# Changing a minibinder against a pentatricopeptide repeat protein

The target was a plant pentatricopeptide repeat-containing protein, possibly a single domain of it.

Target sequence: MNEQVQPNPVTFLSLLSACSHSGLVTEGCNIFYSMKWGFGIEPGLDHHTCMVDLLGRNGMLNEALAIILKMIVLPDSRIWGALLSASRVYGNRRFGEYAAERLLELEPHNAGYYTLLSNIKASVGSWNEVEELRRMMSEKDLKKKPGWSCIEVNGVIQGFVSGDISHTESEELGLLHGVGESI

Starting binder, 70 residues: DDKEISKYLGEKLESLIEKYKNSKDPDEKERIKEQFLQVLGEYAKLAKKTKDFDITDAVKFFNKFIKVQR

Folding the sequences together gives this model.
Amino acid sequence: MNEQVQPNPVTFLSLLSACSHSGLVTEGCNIFYSMKWGFGIEPGLDHHTCMVDLLGRNGMLNEALAIILKMIVLPDSRIWGALLSASRVYGNRRFGEYAAERLLELEPHNAGYYTLLSNIKASVGSWNEVEELRRMMSEKDLKKKPGWSCIEVNGVIQGFVSGDISHTESEELGLLHGVGESI
Amino acid sequence: DDKEISKYLGEKLESLIEKYKNSKDPDEKERIKEQFLQVLGEYAKLAKKTKDFDITDAVKFFNKFIKVQR
């Protein structure tokens, strides 16, 4: 009579997705936490990713990270990418850096993540870490992509720099960088 | 008629919320909770299929149920 009655995890995902697209943060949180504590259904990776998207779209980056850190299943590149994307939108360098580091741990041969992280650390003068990242790239023989996706990296860098008042003049530096010798 | 089915399911959801609120029997409350989730799943499926009404109405029903669970 009741063996098929439990809610389909897809139903909860549909509800969470609706909350994310409508900006219903309180409602989404209520649904998400009630899955386990009200209905005995462990939220999956998709449900956690939807919560990160909801919270990230609303600038709640600390709360989004907390979702990731508390999940029982292992985070993957998709959910860390969601945090990175939200961090870029809100210009939060620290969360972007943290997410990029987790992505690099998951994909240690992804030259793009090394380049992205190196550029973030260079933008704040962390030159020891820049050199360490470059050394790690060399050890893994990743230097053979000199034309790495500048649009991808520049988009992230410009997002973080735009959120930093001390770098208001970064547009002038961007003009110098765009002289065309560095690609 | 998907519009009539939607109305029926919504009325059923409201009825189940009220029954849950007024029940004092833990076993009955658990049965009502299971029925509510089943009907809500059908409501959400219909909402996605027809595009005639907003799936956020399903969110509203869910929140009403959680509120009376306390």
């Amino acid at each position: 009579m009741n063996e098929q009655v439990q809610p389909n995890p897809v139903t909860f995902l549909s509800l969470l997705s609706a909350c994310s697209h409508s900006g219903l943060v309180t409602e989404g949180c209520n649904i998400f936490y009630s899955m386990k504590w009200g209905f005995g259904i462990e939220p999956g990776l998709d449900h956690h990713t939807c919560m990160v998207d909801l919270l990230g779209r609303n600038g709640m980056l600390n709360e989004a990270l907390a979702i990731i850190l508390k999940m029982i299943v292992l985070p993957d590149s998709r959910i860390w990418g969601a945090l990175l994307s939200a961090s870029r939108v809100y210009g939060n360098r620290r969360f972007g850096e943290y997410a990029a580091e987790r992505l690099l741990e998951l994909e240690p041969h992804n030259a793009g993540y090394y380049t992205l992280l190196s550029n973030i650390k260079a933008s704040v003068g962390s030159w020891n870490e820049v050199e360490e990242l470059r050394r790690m790239m060399s050890e893994k023989d990743l230097k053979k992509k000199p034309g790495w996706s500048c649009i991808e990296v520049n988009g992230v860098i410009q997002g973080f720099v735009s959120g930093d008042i001390s770098h208001t003049e970064s547009e002038e530096l961007g003009l110098l960088h765009g002289v065309g010798e560095s690609i | 008629d998907d519009k009539e089915i939607s109305k029926y399911l919504g009325e059923k959801l409201e009825s189940l919320i009220e029954k849950y609120k007024n029940s004092k029997d833990p076993d009955e409350k658990e049965r009502i909770k299971e029925q509510f989730l089943q009907v809500l799943g059908e409501y959400a499926k219909l909402a996605k299929k027809t595009k005639d009404f907003d799936i956020t109405d399903a969110v509203k029903f869910f929140n009403k149920f959680i509120k009376v669970q306390r």

The site was mostly helical, with nonpolar target residues F12, L15, A18, C19, I31 and F39 lying among polar ones such as T11, S14, E27, N30 and S34. The binder met it with K33 and L37 from helix 2 and I55, V59, F62, N63, F65 and I66 from helix 3.

All structures and outcomes here were computed, and none was confirmed by experiment. Each mutant was compared with the reference, meaning the best design up to that point, and every change was made in the binder.

1. Mutant L40->F + V59->L was predicted to lower affinity sharply. In the reference, binder L40 on helix 2 only grazed target L15, while V59 on helix 3 rested against target C19, E27 and I31. The mutant could not be placed reliably on the target. Either larger side chain may have crowded the interface.

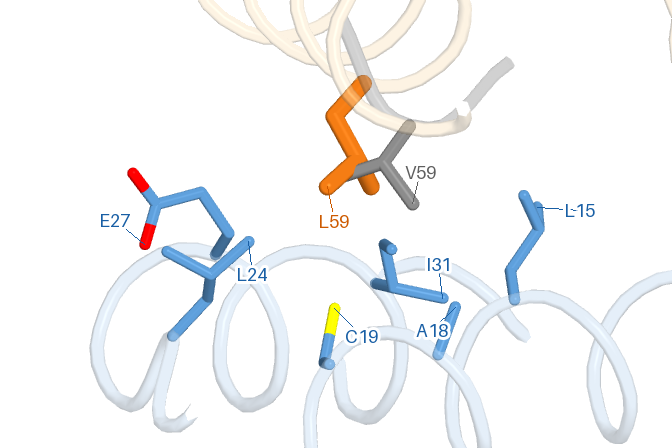
V59->L is shown near target C19, E27 and I31, with the old side chain gray, the new one orange and target residues blue. Only one of the repeated predictions is pictured each time, with dashes for its possible hydrogen bonds; the text counts only contacts that most of the models share.

2. Swapping in K33->Y gave a much weaker predicted binder. Binder K33, on helix 2, had hydrogen-bonded to the backbone of target G38 and leaned on target F39. With tyrosine, no dependable binding arrangement emerged, suggesting that a rigid ring could not replace lysine's flexible reach to that backbone.

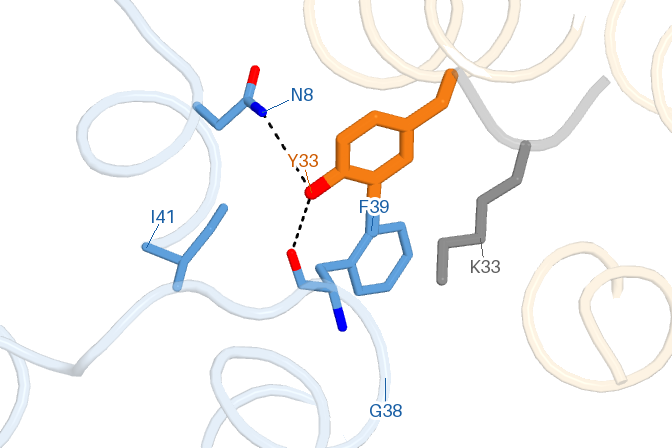
K33->Y is shown with target N8, G38, F39 and I41.

3. When K48->V was applied, binding was expected to weaken greatly. Binder K48, on helix 2, had no consistent target contact, yet the mutant's placement became uncertain. The contacts did not explain this loss.

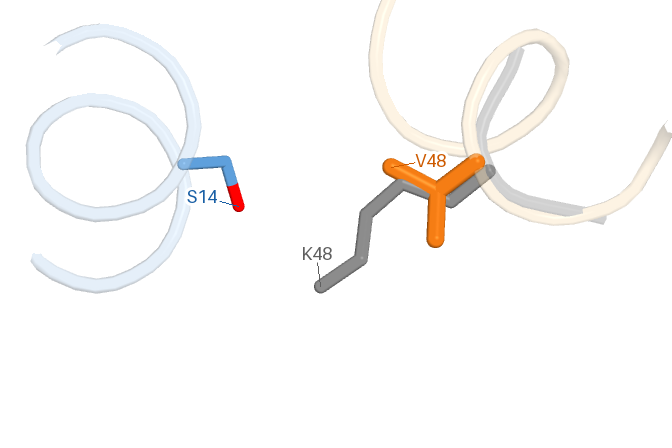
K48->V is shown near target S14, with the mutant laid onto the earlier design's pose.

4. The predicted effect of L37->M on binding was a large improvement. Leucine at this helix 2 position had touched only target F39, whereas methionine also reached target N8, T11 and F12. Binder L40 settled against target T11 as well. The longer, unbranched side chain probably followed the surface better than leucine's forked tip. This mutant became the reference.

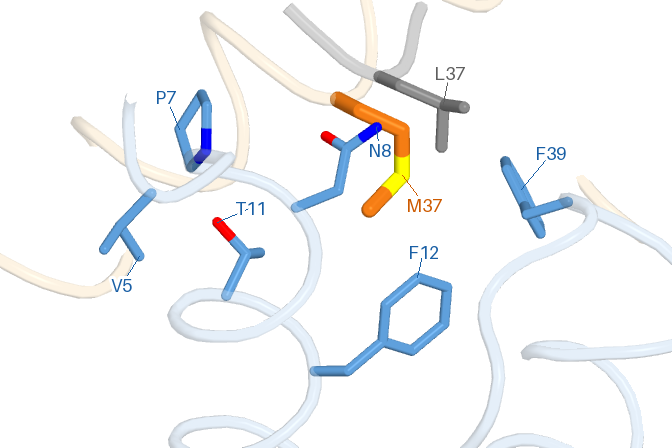
L37->M is shown with target N8, T11, F12 and F39.

5. The E34->N mutant showed essentially unchanged modelled binding. Neither side chain at this helix 2 position engaged the target steadily, which may be why removing the negative charge mattered little. The change was not kept.

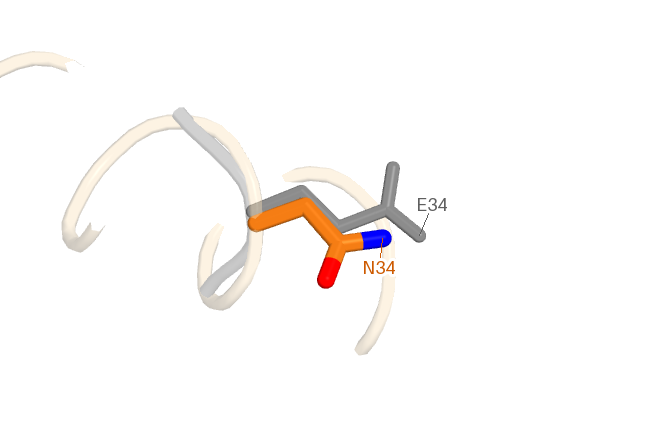
E34->N is shown with no target residue close enough to draw.

6. Mutant V59->I was predicted to be affinity-lowering. In the reference, binder V59 lay against target L15, C19, E27 and I31. Isoleucine lost target L15 while keeping the others. Its extra carbon may have fitted poorly in a space that valine already filled, and valine stayed.

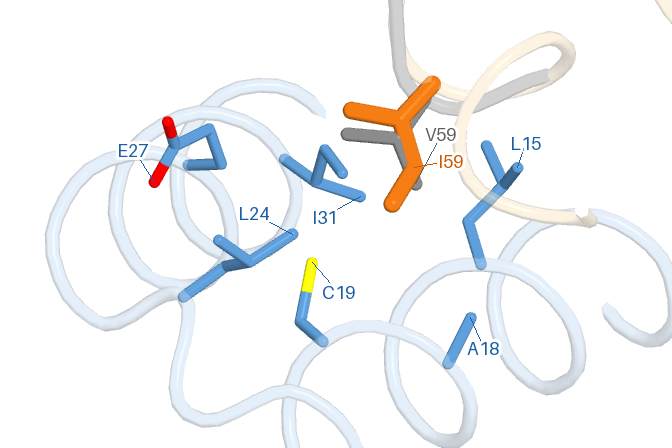
V59->I is shown with target L15, C19, E27 and I31.

7. With L40->F swapped in, the binder ended up far weaker in the prediction. Binder L40 had rested on target T11, and the phenylalanine version found no convincing placement. This change was therefore damaging by itself, perhaps because the ring needed more room than was available.

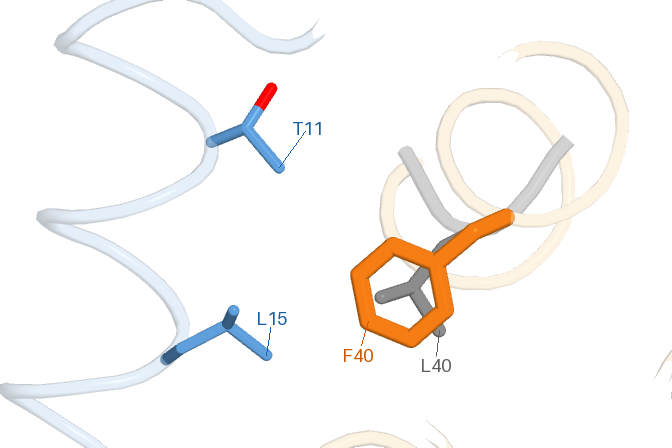
L40->F is shown with target T11 and L15.

8. When K33->Y + K45->A was applied, the computed hold on the target weakened severely. Binder K33 had engaged target G38 and F39, while K45, also on helix 2, had no regular partner. The new complex was too uncertain to interpret. Mutant 2 made tyrosine the likelier cause, although alanine's share was unknown.

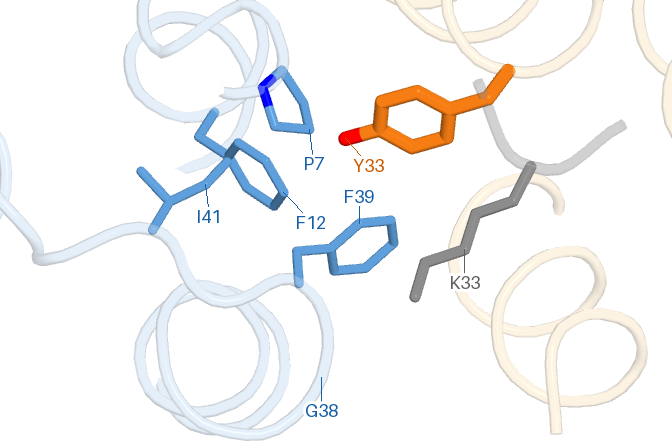
K33->Y is shown with target P7, F12, G38 and F39.

9. The predicted effect of L40->F + G41->A was a large reduction in binding. Binder L40 had contacted target T11, which its helix 2 neighbour G41 only brushed. As with phenylalanine alone, no reliable complex emerged. Alanine did not rescue it, and its own effect could not be read.

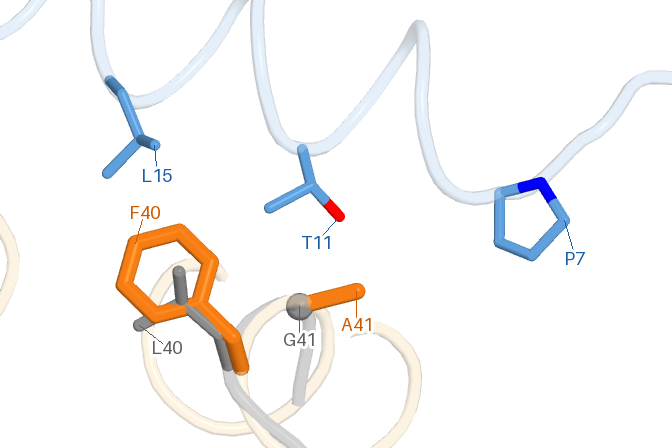
L40->F + G41->A is shown with target P7, T11 and L15, the mutant laid onto the earlier design's pose.

10. The M37->L + I55->V mutant showed poorer predicted binding. Leucine retained target N8, F12 and F39 but lost target T11. On helix 3, valine touched target A18 as isoleucine had. The result agreed with the preference for methionine in mutant 4, though the smaller valine may also have contributed. Neither change was kept.

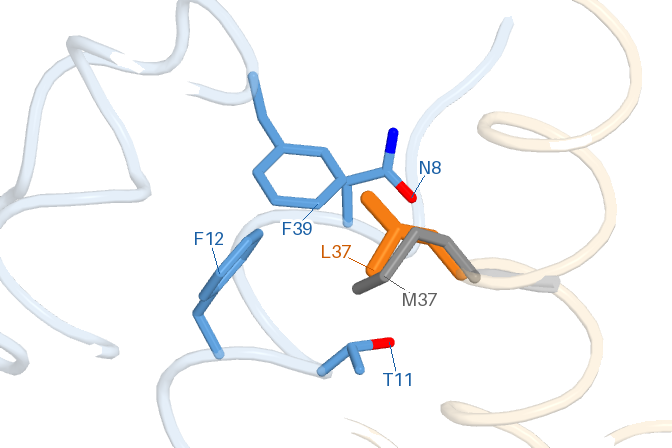
M37->L is shown with target N8, T11, F12 and F39.

11. Mutant I66->F + Q69->M was predicted to be affinity-enhancing. Near the end of helix 3, binder I66 had touched target F39, and Q69 had lacked a steady partner. Now F66 lay against target N30 and S34, while M69 took up the contact with target F39. Binder L40 lost its contact with target T11. The pair seemingly covered more surface while keeping a nonpolar partner for the target's ring, but neither change could be credited alone. Both joined M37 in the new reference.

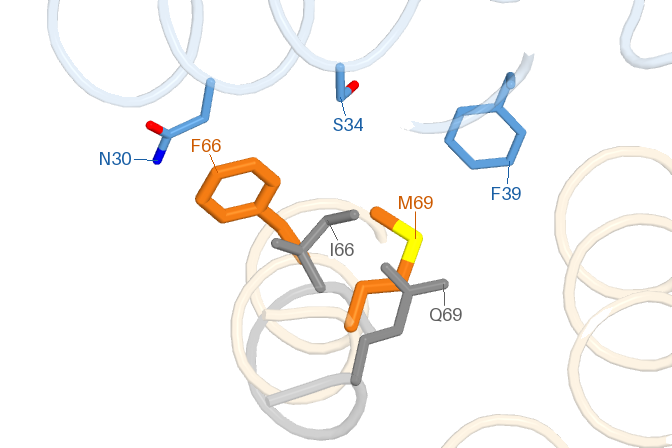
I66->F + Q69->M is shown with target N30, S34 and F39.

12. Swapping in K33->Y + K49->Y left a weaker predicted binder. Binder Y33 still touched target F39, but traded lysine's hydrogen bond to target G38 for a hydrogen bond and packing with target N8. Position 49, on helix 2, made no lasting contact either way. The binder shifted: M37 gained target N8 and a backbone hydrogen bond to target T11, and L40 regained that threonine. However, M37 left target F39, and V59 left target L15 and C19. The new contacts apparently did not repay the lost nonpolar packing.

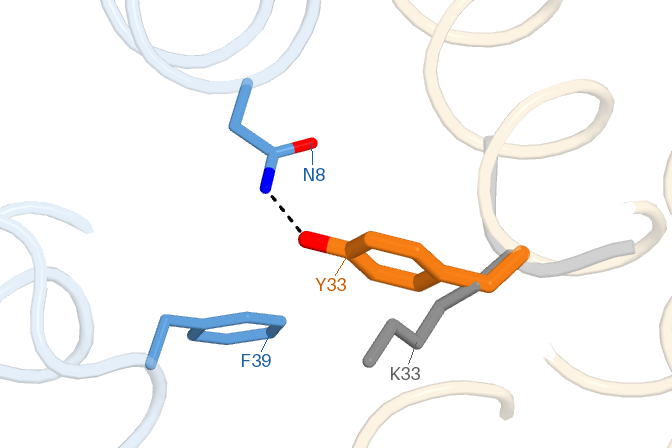
K33->Y is shown with target N8 and F39, the old binder laid onto the new pose.

13. When Y8->I + K33->Y was applied, binding was expected to fall steeply. Binder Y8, on helix 1, had no stable target contact, whereas K33 had held the backbone of target G38. The mutant had no trustworthy placement. Losing lysine could have accounted for this, though an effect of isoleucine on the binder's fold remained possible.

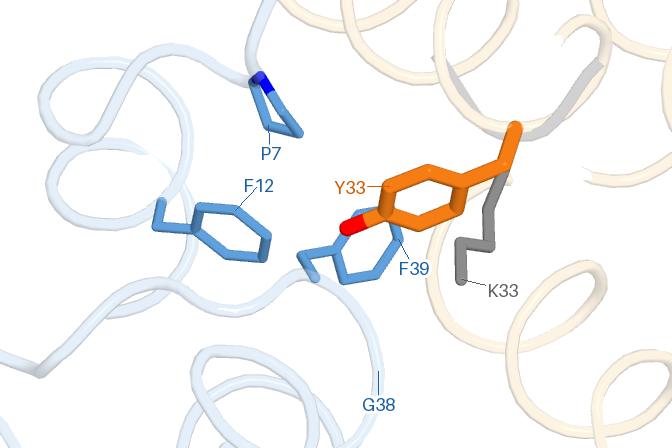
K33->Y is shown with target P7, F12, G38 and F39, the mutant laid onto the earlier design's pose.

14. The computed effect of K48->P + A58->Y was a large drop in binding. In this reference, binder K48 hydrogen-bonded to target S14, and proline lost that bond. On helix 3, A58 had only skimmed target L15, while tyrosine hydrogen-bonded to target S14 and pressed against target S14, L15 and A18. Binder V59 exchanged target L15 for L24. Proline may have disrupted helix 2, or tyrosine may have displaced nearby packing.

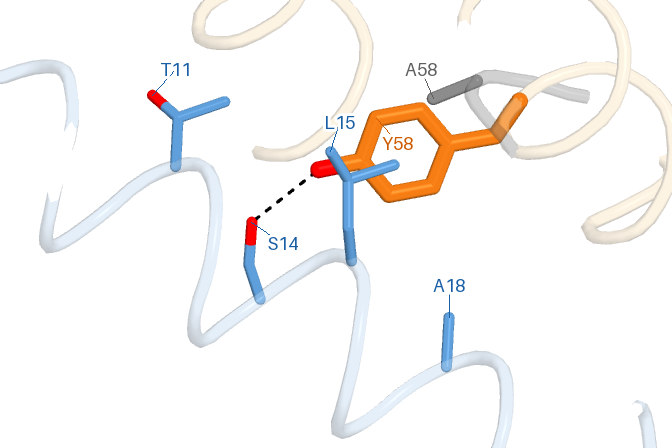
A58->Y is shown with target T11, S14, L15 and A18.

15. The K33->Y mutant showed much poorer predicted binding. Lysine's contacts with target G38 and F39 again gave way to an uncertain complex. Even with M37, F66 and M69 present, the binder did not tolerate this change alone.

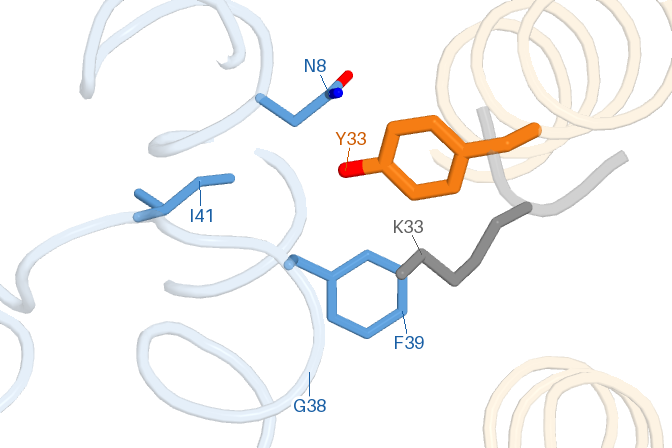
K33->Y is shown beside target N8, G38, F39 and I41.

16. Mutant K48->T was predicted to roughly preserve affinity. Threonine gave up the hydrogen bond to target S14, while binder T56 picked up target L24. The bond therefore seemed dispensable, or was offset by the new contact. The reference kept lysine.

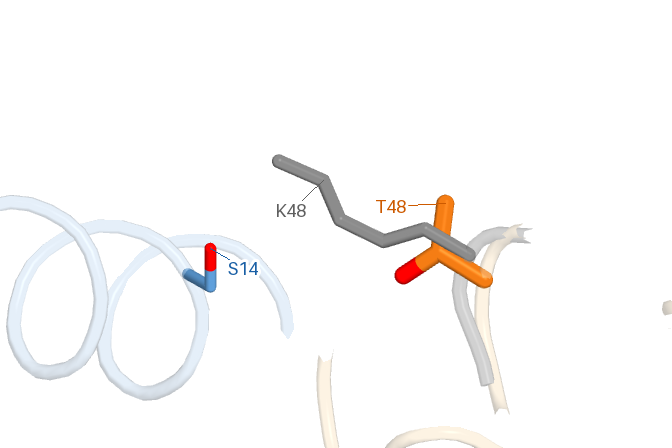
K48->T is shown with target S14.

17. With M37->Y swapped in, the modelled binder ended up far weaker. Methionine had nestled among target P7, T11, F12 and F39, and the tyrosine mutant could not be positioned with confidence. Taken with the leucine results, this suggested that the spot suited a slender, flexible side chain better than a branched or bulky one.

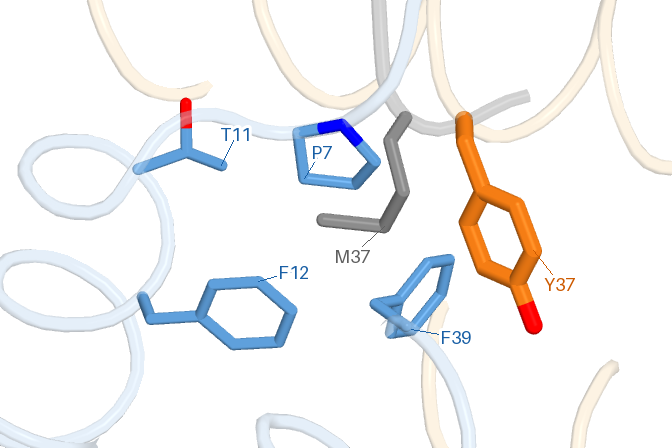
M37->Y is shown with target P7, T11, F12 and F39.

The best design overall was mutant 11, carrying L37->M + I66->F + Q69->M. It had a confidently modelled interface and was predicted to bind far better than the start.

Final sequence: DDKEISKYLGEKLESLIEKYKNSKDPDEKERIKEQFMQVLGEYAKLAKKTKDFDITDAVKFFNKFFKVMR

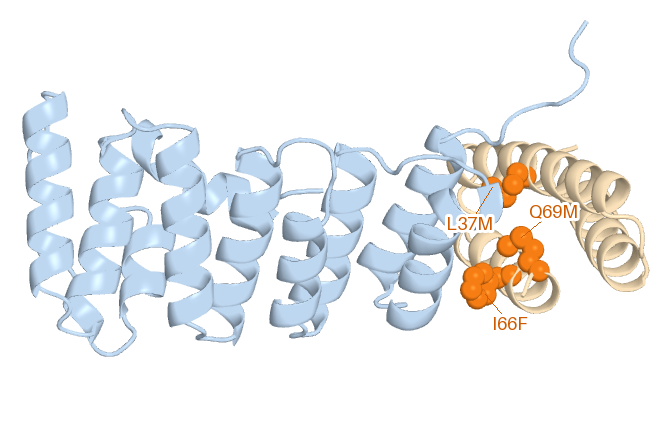
The whole final complex is shown with the target pale blue, the binder pale orange and the side chains from L37->M + I66->F + Q69->M as orange spheres.

Against this target, the predictions favored broad nonpolar packing from binder helices 2 and 3. Helix 2 did best with lysine at 33, reaching the backbone of target G38, and flexible methionine at 37, spanning target P7, T11, F12 and F39. Helix 3 did best with compact valine at 59, against target L15, C19 and E27, and with phenylalanine at 66 paired with methionine at 69, covering target N30, S34 and F39. Binder F62 lay across target F12, L15, I31, S34 and F39, binder I55 covered target A18, and binder N63 hydrogen-bonded to target N30, although none of these was varied alone.

The predictions disfavored tyrosine at binder positions 33 and 37, phenylalanine at 40, isoleucine at 59, valine at 48, and proline at 48 combined with tyrosine at 58. Broadly, they favored extending contact at the end of helix 3 while avoiding rigid bulk where the binder already lay close to the target.